The target is 50S ribosomal protein L22 from a Thermodesulfobacteriota bacterium: MAKKNDKPYLLMKAVGALEKHRNLNEKEAFRIATVALQAVGLLRPRTQKLTRWGKILQRRMKISRAKRKRK

The starting binder is a 122-residue nanobody (VHH): QVQLVESGGGLVQAGASLRLSCAASGSIFTSGNSFMGWYRQAPGKQRELVAAIFLKYGVINYADSVKGRFTISRDRAKNMVYLQMNSLKPEDTAVYYCNFIEDILLPGGSSWGQGTQVTVSS

Folding the sequences together gives this model.
């Protein structure tokens, strides 16, 4: 089963930031990031699926990242 | 350390309009992953997101129940965020709060106001 391929980029960015800057383990980082992103309307309630708004924000973040990689 | 003060609430009849204001003590229009949202809470219910904006990207979202009736906007010179509420319904009765989050990817720097009461009579 594909575990991490099912997680949105936006969620994985928040998880990584929490692990690095708050010294949280993976389980707690996922829990906190999920609740926080749900609270601001980026994930659907009780899921880790992006809302339409979450998809728009993620797309804009990915476009910005791709421009930096070009040089 | 940003302090927020909501204003503009009141008692109105169904169909009326109100404009809520959120005044901030510090800059909220910095570059970054900052978020400003309007939430509301009716007695005995959970707080719900009503309207929100990602300040850097200008991405705006509305709850389905208010879409087409409410408009979030901002004024950089006055360091203000507004919620224009048109065609108000009794179901919109609640305390409305603004909330600022400095970085949505690293939560923990959020600020809340004290709330402003909106009451819509039928």
């Amino acid at each position: 089963m594909a575990k991490k391929n099912d997680k949105p980029y936006l969620l994985m960015k928040a998880v990584g930031a929490l692990e690095k800057h708050r010294n949280l383990n993976e389980k707690e980082a996922f829990r906190i990031a999920t609740v926080a992103l749900q609270a601001v309307g980026l994930l659907r309630p009780r899921t880790q699926k992006l809302t339409r708004w979450g998809k728009i924000l993620q797309r804009r973040m990915k476009i910005s990242r791709a421009k930096r990689k070009r040089k | 350390q940003v302090q927020l003060v909501e204003s503009g609430g009141g008692l109105v009849q169904a169909g009326a309009s109100l404009r809520l204001s959120c005044a901030a003590s510090g800059s909220i229009f910095t570059s970054g992953n900052s978020f400003m949202g309007w939430y509301r809470q009716a007695p005995g219910k959970q707080r719900e997101l009503v309207a929100a904006i990602f300040l850097k990207y200008g991405v705006i979202n509305y709850a389905d129940s208010v879409k087409g009736r409410f408009t979030i906007s901002r004024d950089r010179a006055k360091n203000m965020v507004y919620l224009q509420m048109n065609s108000l319904k009794p179901e919109d009765t609640a305390v409305y709060y603004c909330n600022f989050i400095e970085d949505i990817l690293l939560p923990g720097g959020s600020s809340w106001g004290q709330g402003t009461q909106v009451t819509v009579s039928s």

The site is mostly helical. The nanobody's CDR3 lies against target K13, A14, A17, L18, H21, R22, A36 and M61, while CDR2 covers target L42, W53, I56, L57, R60 and M61. Binder F35 and Y39 meet target V40 and A39, respectively. Numbering is sequential along each chain and follows no antibody scheme.

All structures and binding outcomes here are computed, and none has been measured. Each mutant is made from the best design so far, called the parent, and compared with it.

## Mutant 1: F35M and L106F

F35 in CDR1 rests on target V40, and L106 in CDR3 lies against target A17, L18, H21 and R22. With methionine and phenylalanine in their places, the mutant ranks worse. M35 only grazes target V40 and L42. F106 keeps the leucine's partners, but binder P107 loses its backbone hydrogen bond to target R22. Either swap could be responsible.

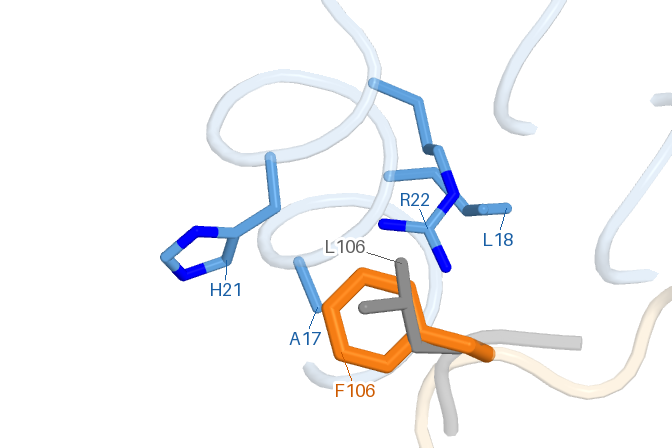
L106F beside target A17, L18, H21 and R22, with the old side chain in gray, the new one in orange and target residues in blue. Each close-up shows one of several predicted models, with close polar atoms joined by dashes; the text follows the consensus of the predictions, so the two can differ.

## Mutant 2: F35I and N61I

Isoleucine replaces both F35, which touches target V40, and CDR2 residue N61, which touches target W53. The pair comes out far behind in the prediction. No reliable pose emerges, so there are no contacts to explain the drop.

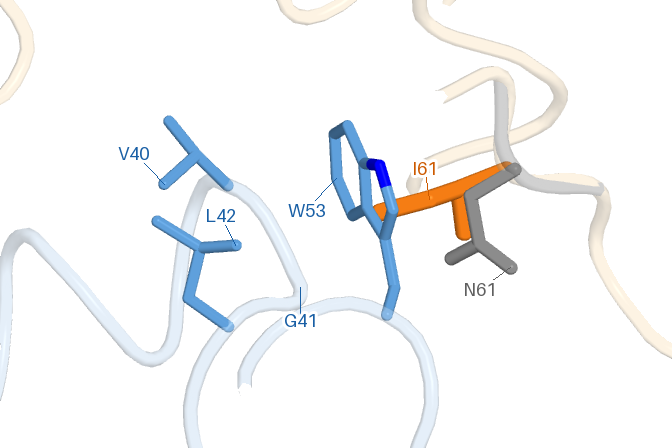
N61I laid onto the parent's pose, near target V40, G41, L42 and W53.

## Mutant 3: G32R and I101Q

G32 in CDR1 has no stable contact, and I101 in CDR3 just brushes target V40. Swapping both is expected to enhance affinity, and this mutant becomes the parent. R32 now lies against target R68, while Q101 still only brushes V40. The added packing may outweigh the repulsion between the arginines, or glutamine may suit position 101 better; the two effects are not separated.

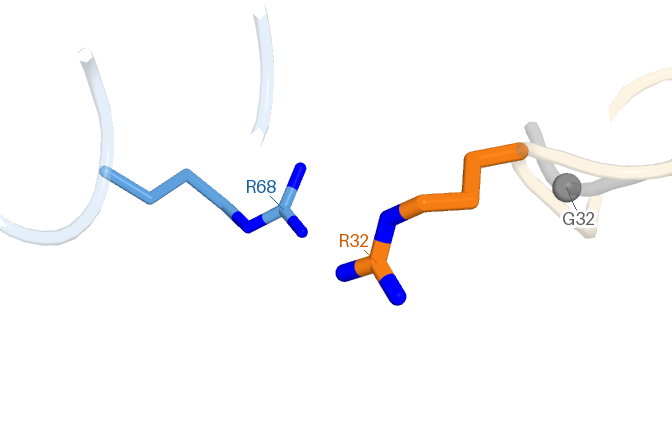
G32R with target R68.

## Mutant 4: F35Y

This swap adds a hydroxyl to the CDR1 ring that sits on target V40. The mutant is predicted to bind more weakly. Y35 keeps V40 and reaches target W53, but binder framework residue L49 loses its own contact with V40. A polar group may be costly in this largely nonpolar spot.

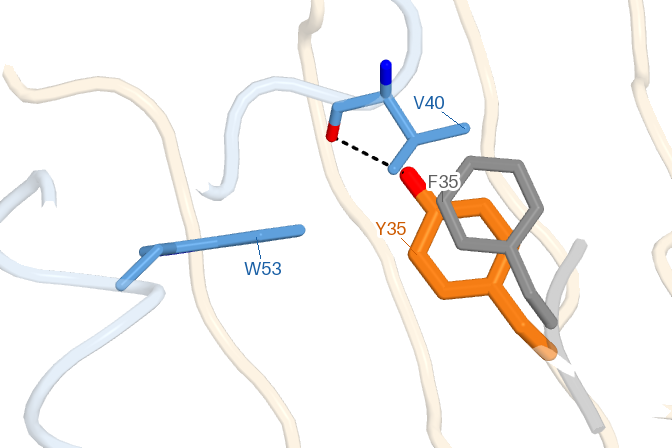
F35Y with target V40 and W53.

## Mutant 5: F54Y and K56Y

Two CDR2 residues become tyrosine: F54, which contacts target L42 and L57, and K56, which has no regular partner. The mutant comes out ahead in the prediction, and both swaps carry forward. Y54 retains the packing and hydrogen-bonds to the backbone of target V40. Y56 skims target S64, and binder I104 settles onto V40. The new hydrogen bond is a plausible contributor, though both swaps may matter.

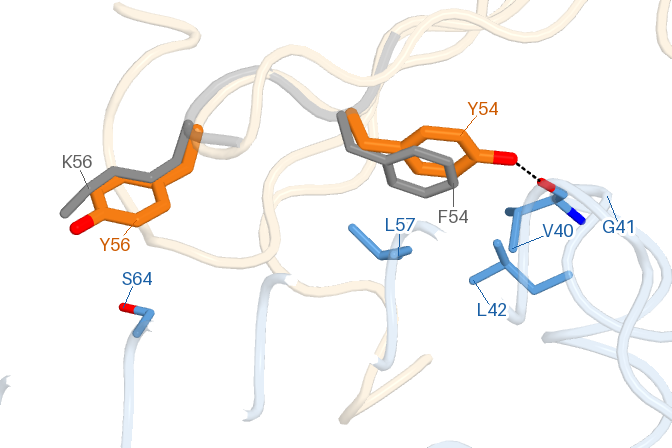
F54Y and K56Y with target V40, G41, L42, L57 and S64.

## Mutant 6: Y57N and V59Y

In CDR2, Y57 covers target L57, R60 and M61 and makes a backbone hydrogen bond to R60, while V59 touches target I56, L57 and R60. The double swap ranks worse. Y59 keeps the valine's partners and hydrogen-bonds to R60, but N57 holds no lasting contact. Binder Y54 and N61 also lose their hydrogen bonds to the target. A ring at 59 apparently cannot make up for these losses.

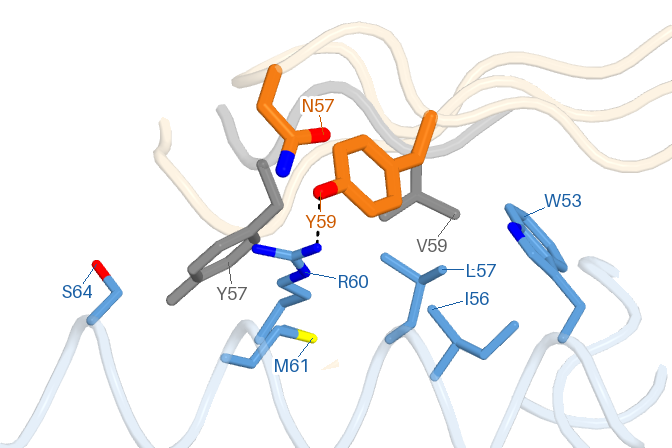
V59Y and Y57N with target W53, I56, L57, R60, M61 and S64.

## Mutant 7: Y56L

Leucine replaces the CDR2 tyrosine that skims target S64. The swap is expected to reduce affinity. L56 finds no consistent partner, binder R32 leaves target R68, and binder I104 leaves target V40. The tyrosine seems to matter more than its faint contact suggests, perhaps by helping to seat the loops.

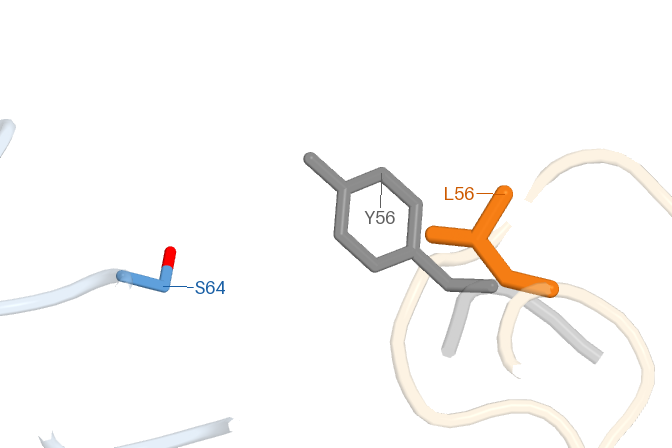
Y56L with target S64.

## Mutant 8: G108E

G108 in CDR3 makes only glancing contact with target R22. With glutamate there, the mutant comes out behind in the prediction. E108 forms a salt bridge with R22, but binder P107 loses its backbone hydrogen bond to that arginine and its contact with target L18. Binder L105 also leaves target M61. The charge pair probably costs more in loop fit than it returns.

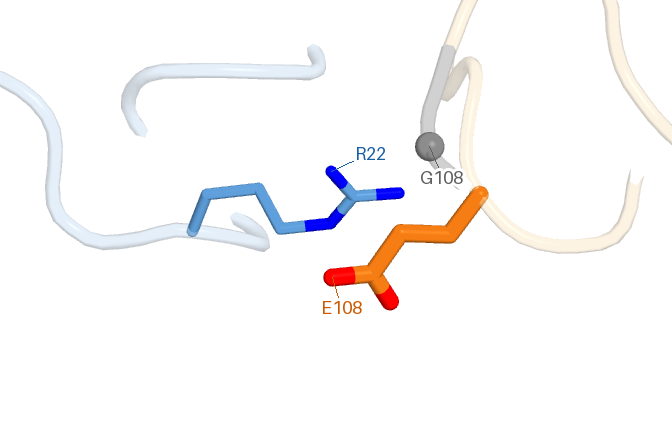
G108E with target R22.

## Mutant 9: F35I and L105P

F35 sits on target V40, and L105 in CDR3 spans target A14 and M61. Changing them to isoleucine and proline gives a mutant predicted to bind far more weakly. I35 touches target V40 and W53, while P105 shifts to target A14, L18 and A33. Binder Y54 and N61 lose their hydrogen bonds. Proline may reshape CDR3 and displace the binder, but its effect cannot be separated from that of I35.

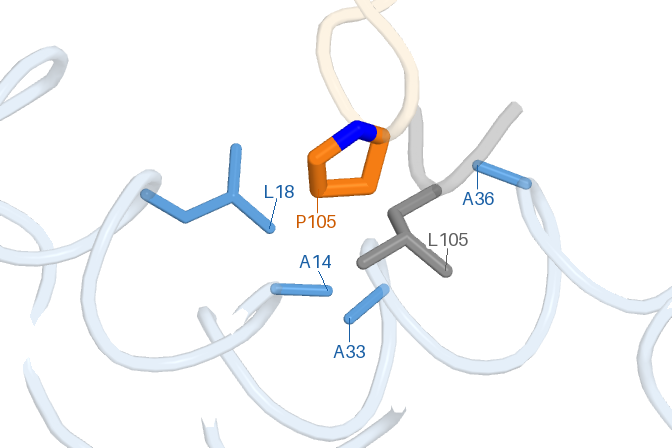
L105P with target A14, L18, A33 and A36, the parent laid onto the mutant's pose.

## Mutant 10: F35W and Y57L

The ring on target V40 grows to tryptophan, and leucine replaces the tyrosine over target L57, R60 and M61. This combination ranks worse. W35 adds target W53. The new leucine keeps R60, M61 and the backbone hydrogen bond, but trades target L57 for S64. Binder Y54 loses its bond to V40, and binder V59 leaves target I56, so either swap may be disturbing CDR2.

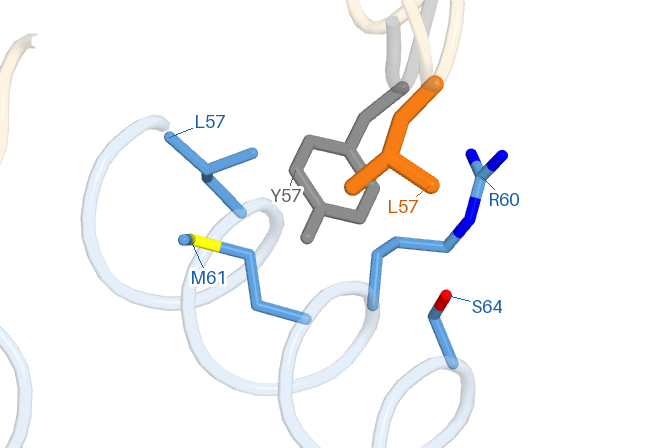
Binder Y57L with target L57, R60, M61 and S64.

## Mutant 11: L106P and G108N

Both swaps fall in CDR3, where L106 contacts target A17, L18, H21 and R22, and G108 grazes R22. Together they are expected to reduce affinity. P106 reaches only A17 and L18, and N108 engages R22 no more than glycine does. Lost packing on H21 and R22 is a likely cause, though both swaps also restrict the backbone.

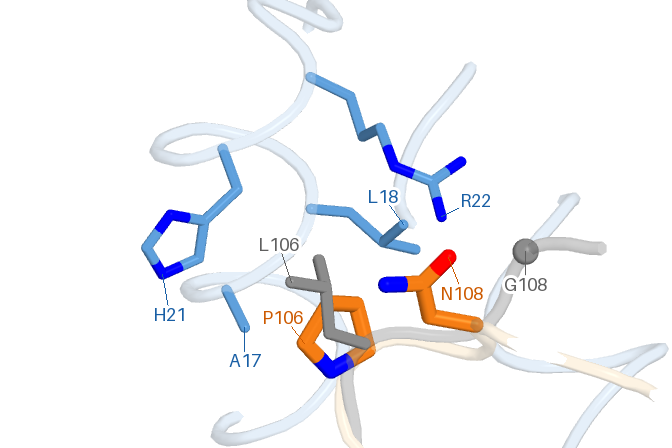
L106P and G108N with target A17, L18, H21 and R22.

## Mutant 12: N61K

In the parent, N61 of CDR2 both touches target W53 and hydrogen-bonds to it. The lysine mutant is predicted to bind more weakly. K61 lies along target G41 and W53 without the hydrogen bond, which suggests that the short amide's polar contact is worth more than extra reach.

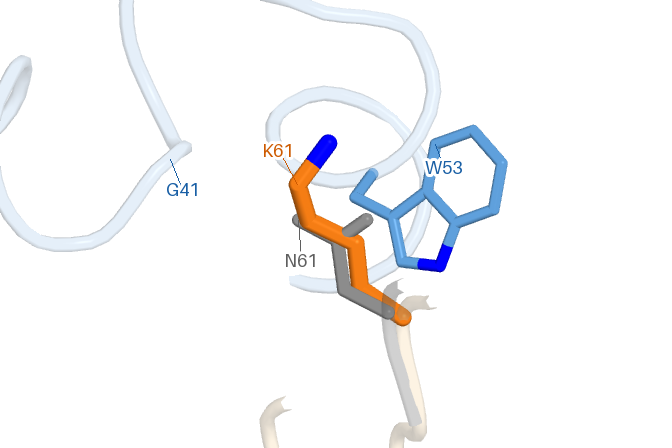
N61K with target G41 and W53.

## Mutant 13: Y56D

Aspartate takes the place of binder Y56, which lightly touches target S64. It comes out behind in the prediction. D56 has no stable partner, and the contacts explain little else. Since nonpolar leucine and charged aspartate both trail tyrosine, the large ring itself may be what helps.

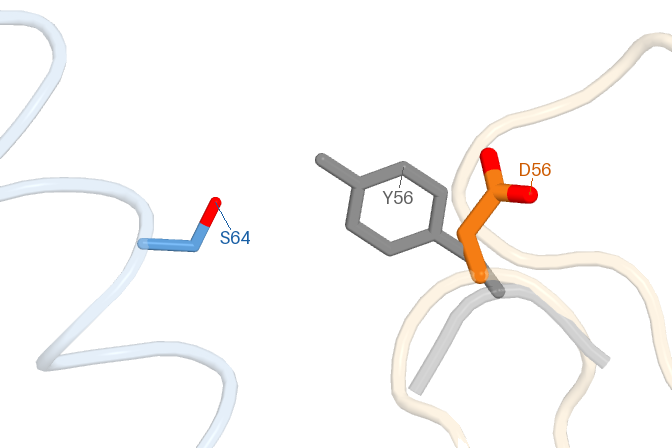
Y56D with target S64.

## Mutant 14: P107Y

P107 in CDR3 nestles against target L18 and A36, with a backbone hydrogen bond to target R22. Tyrosine here ranks worse. Y107 keeps the bond and A36 but exchanges L18 for target I32. Binder L105 loses target M61, and binder L106 loses L18. The compact, rigid proline probably keeps its neighbors seated.

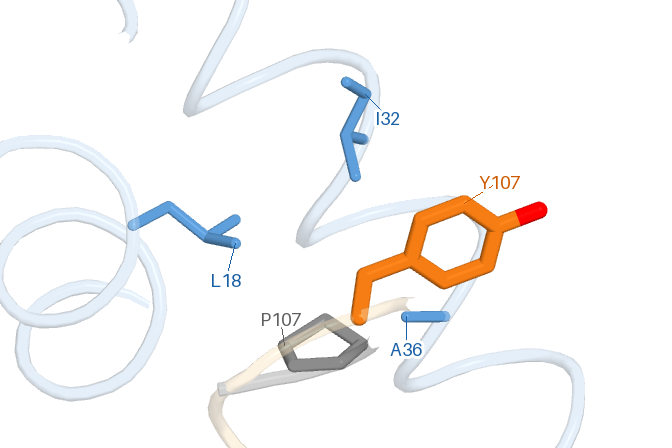
P107Y with target L18, I32 and A36.

## Mutant 15: V59N and L106I

V59 lies on target I56, L57 and R60, and L106 on target A17, L18, H21 and R22. Swapping in asparagine and isoleucine is expected to reduce affinity sharply. The modelled pose is too uncertain to read contacts from. Added polarity in CDR2 and altered branching in CDR3 might weaken both patches at once.

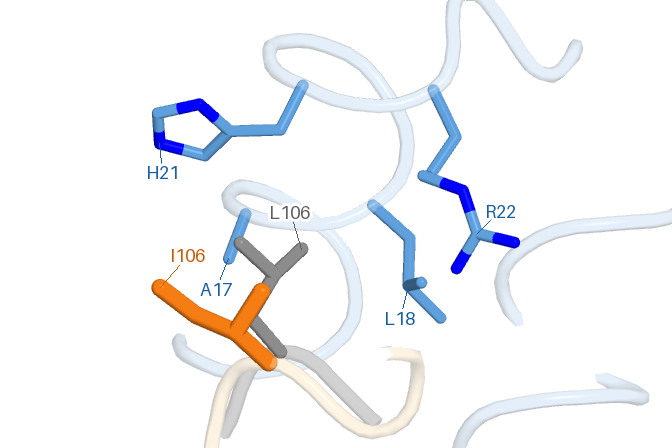
L106I with target A17, L18, H21 and R22.

## Mutant 16: N61Y and L105I

N61 hydrogen-bonds to target W53, and L105 touches target A14 and M61. With tyrosine and isoleucine at these positions, the mutant ranks far worse. Y61 stays against W53 but makes no hydrogen bond. I105 contacts target K13 and A14 and misses M61. Both losses may contribute, in unknown shares.

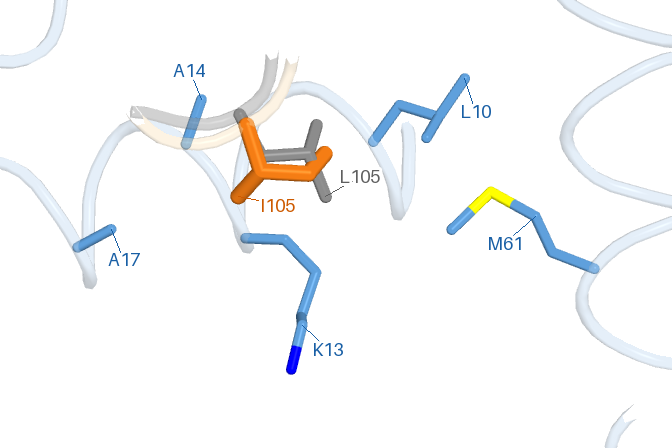
L105I with target L10, K13, A14, A17 and M61.

## Mutant 17: L105F

The CDR3 leucine between target A14 and M61 becomes phenylalanine. This mutant is predicted to bind more tightly and takes over as the parent. F105 keeps both partners and adds target L10, K13 and L37, although binder P107 slips off target L18. The larger ring appears to fill a mostly hydrophobic pocket more completely.

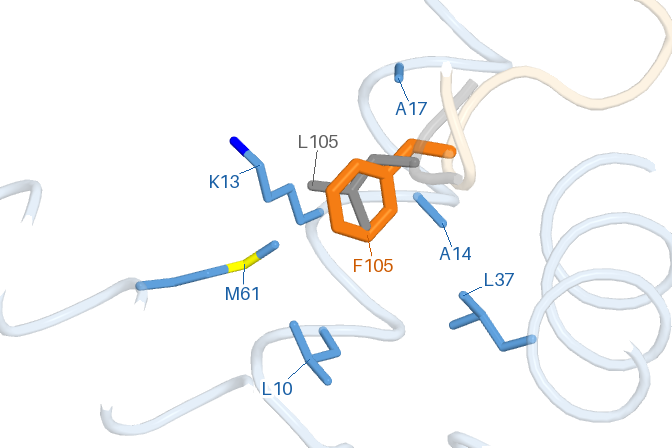
L105F with target L10, K13, A14, A17, L37 and M61.

## Mutant 18: Y54I and F105L

Y54 hydrogen-bonds to the target V40 backbone and touches target L42 and L57, while F105 sits among target L10, K13, A14, L37 and M61. Replacing both rings puts the mutant behind in the prediction. I54 contacts target W53 and L57, giving up L42 and the hydrogen bond, and L105 falls short of L37. Binder N61 also loses its bond to W53. The result is consistent with a role for both rings.

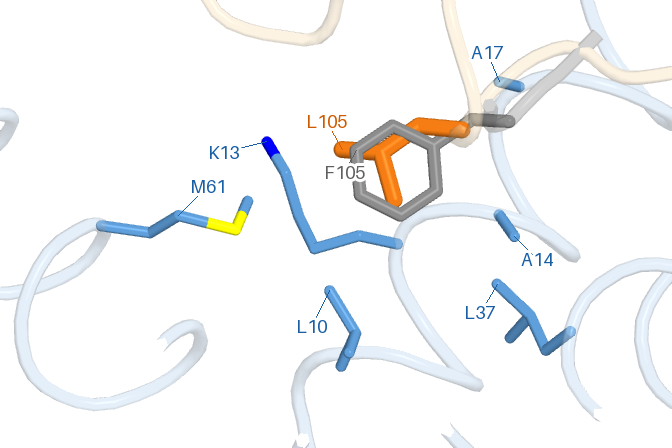
F105L with target L10, K13, A14, A17, L37 and M61.

## Mutant 19: M36V

M36 in CDR1 has no regular contact with the target. The valine mutant ranks about the same, and the parent is kept. V36 is no more engaged than the methionine, which probably explains the indifference.

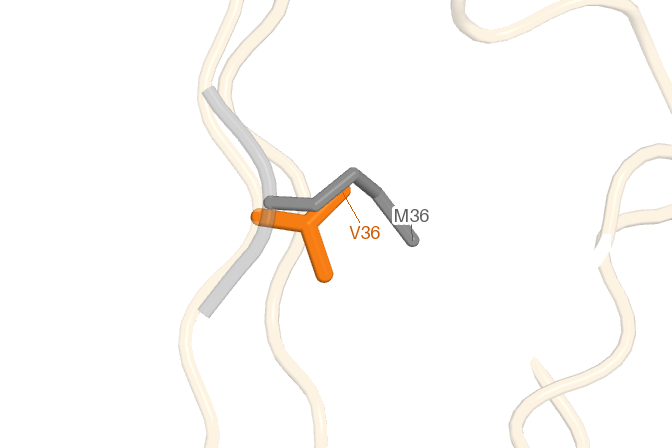
M36V, with no target residue near enough to draw.

## The resulting design

The best design overall is mutant 17, which carries G32R, F54Y, K56Y, I101Q and L105F: QVQLVESGGGLVQAGASLRLSCAASGSIFTSRNSFMGWYRQAPGKQRELVAAIYLYYGVINYADSVKGRFTISRDRAKNMVYLQMNSLKPEDTAVYYCNFQEDIFLPGGSSWGQGTQVTVSS

It ranks far better than the starting nanobody, and its interface is predicted with confidence.

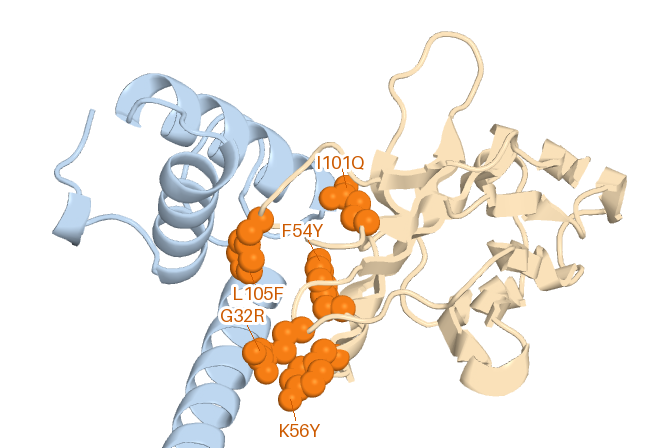
The whole final complex, with the target in pale blue, the binder in pale orange and side chains that differ from the start as orange spheres.

## What this target wants

In CDR3, the predictions favor a closely fitted hydrophobic run. F105 fills the pocket lined by target L10, A14, L37 and M61, and is the one gain traced to a single swap. L106 covers target A17, L18, H21 and R22, while compact P107 touches target A36 and hydrogen-bonds to R22 through its backbone. Glycine is preferred at 108.

In CDR2, they favor nonpolar packing with well-placed hydrogen bonds: Y54 bonding to the target V40 backbone, Y57 and V59 on the helix around target L57 and R60, and the small amide of N61 at target W53. Tyrosine is also preferred at 56, despite its light contact.

Elsewhere, phenylalanine at binder 35 suits target V40, though only tyrosine is compared with it in isolation. Binder R32 and Q101 are supported only as a pair. The framework adds untested contacts, from Y39, L49 and D64 to target A39, V40 and R52, respectively.

The predictions disfavor removing the CDR2 rings, lengthening N61, and putting bulk at 107 or an acid at 108. Proline and isoleucine at 105 or 106 also look unfavorable, though they appear only in double swaps. A new salt bridge or extra contact is not enough by itself, and needs weighing against the packing and hydrogen bonds it displaces.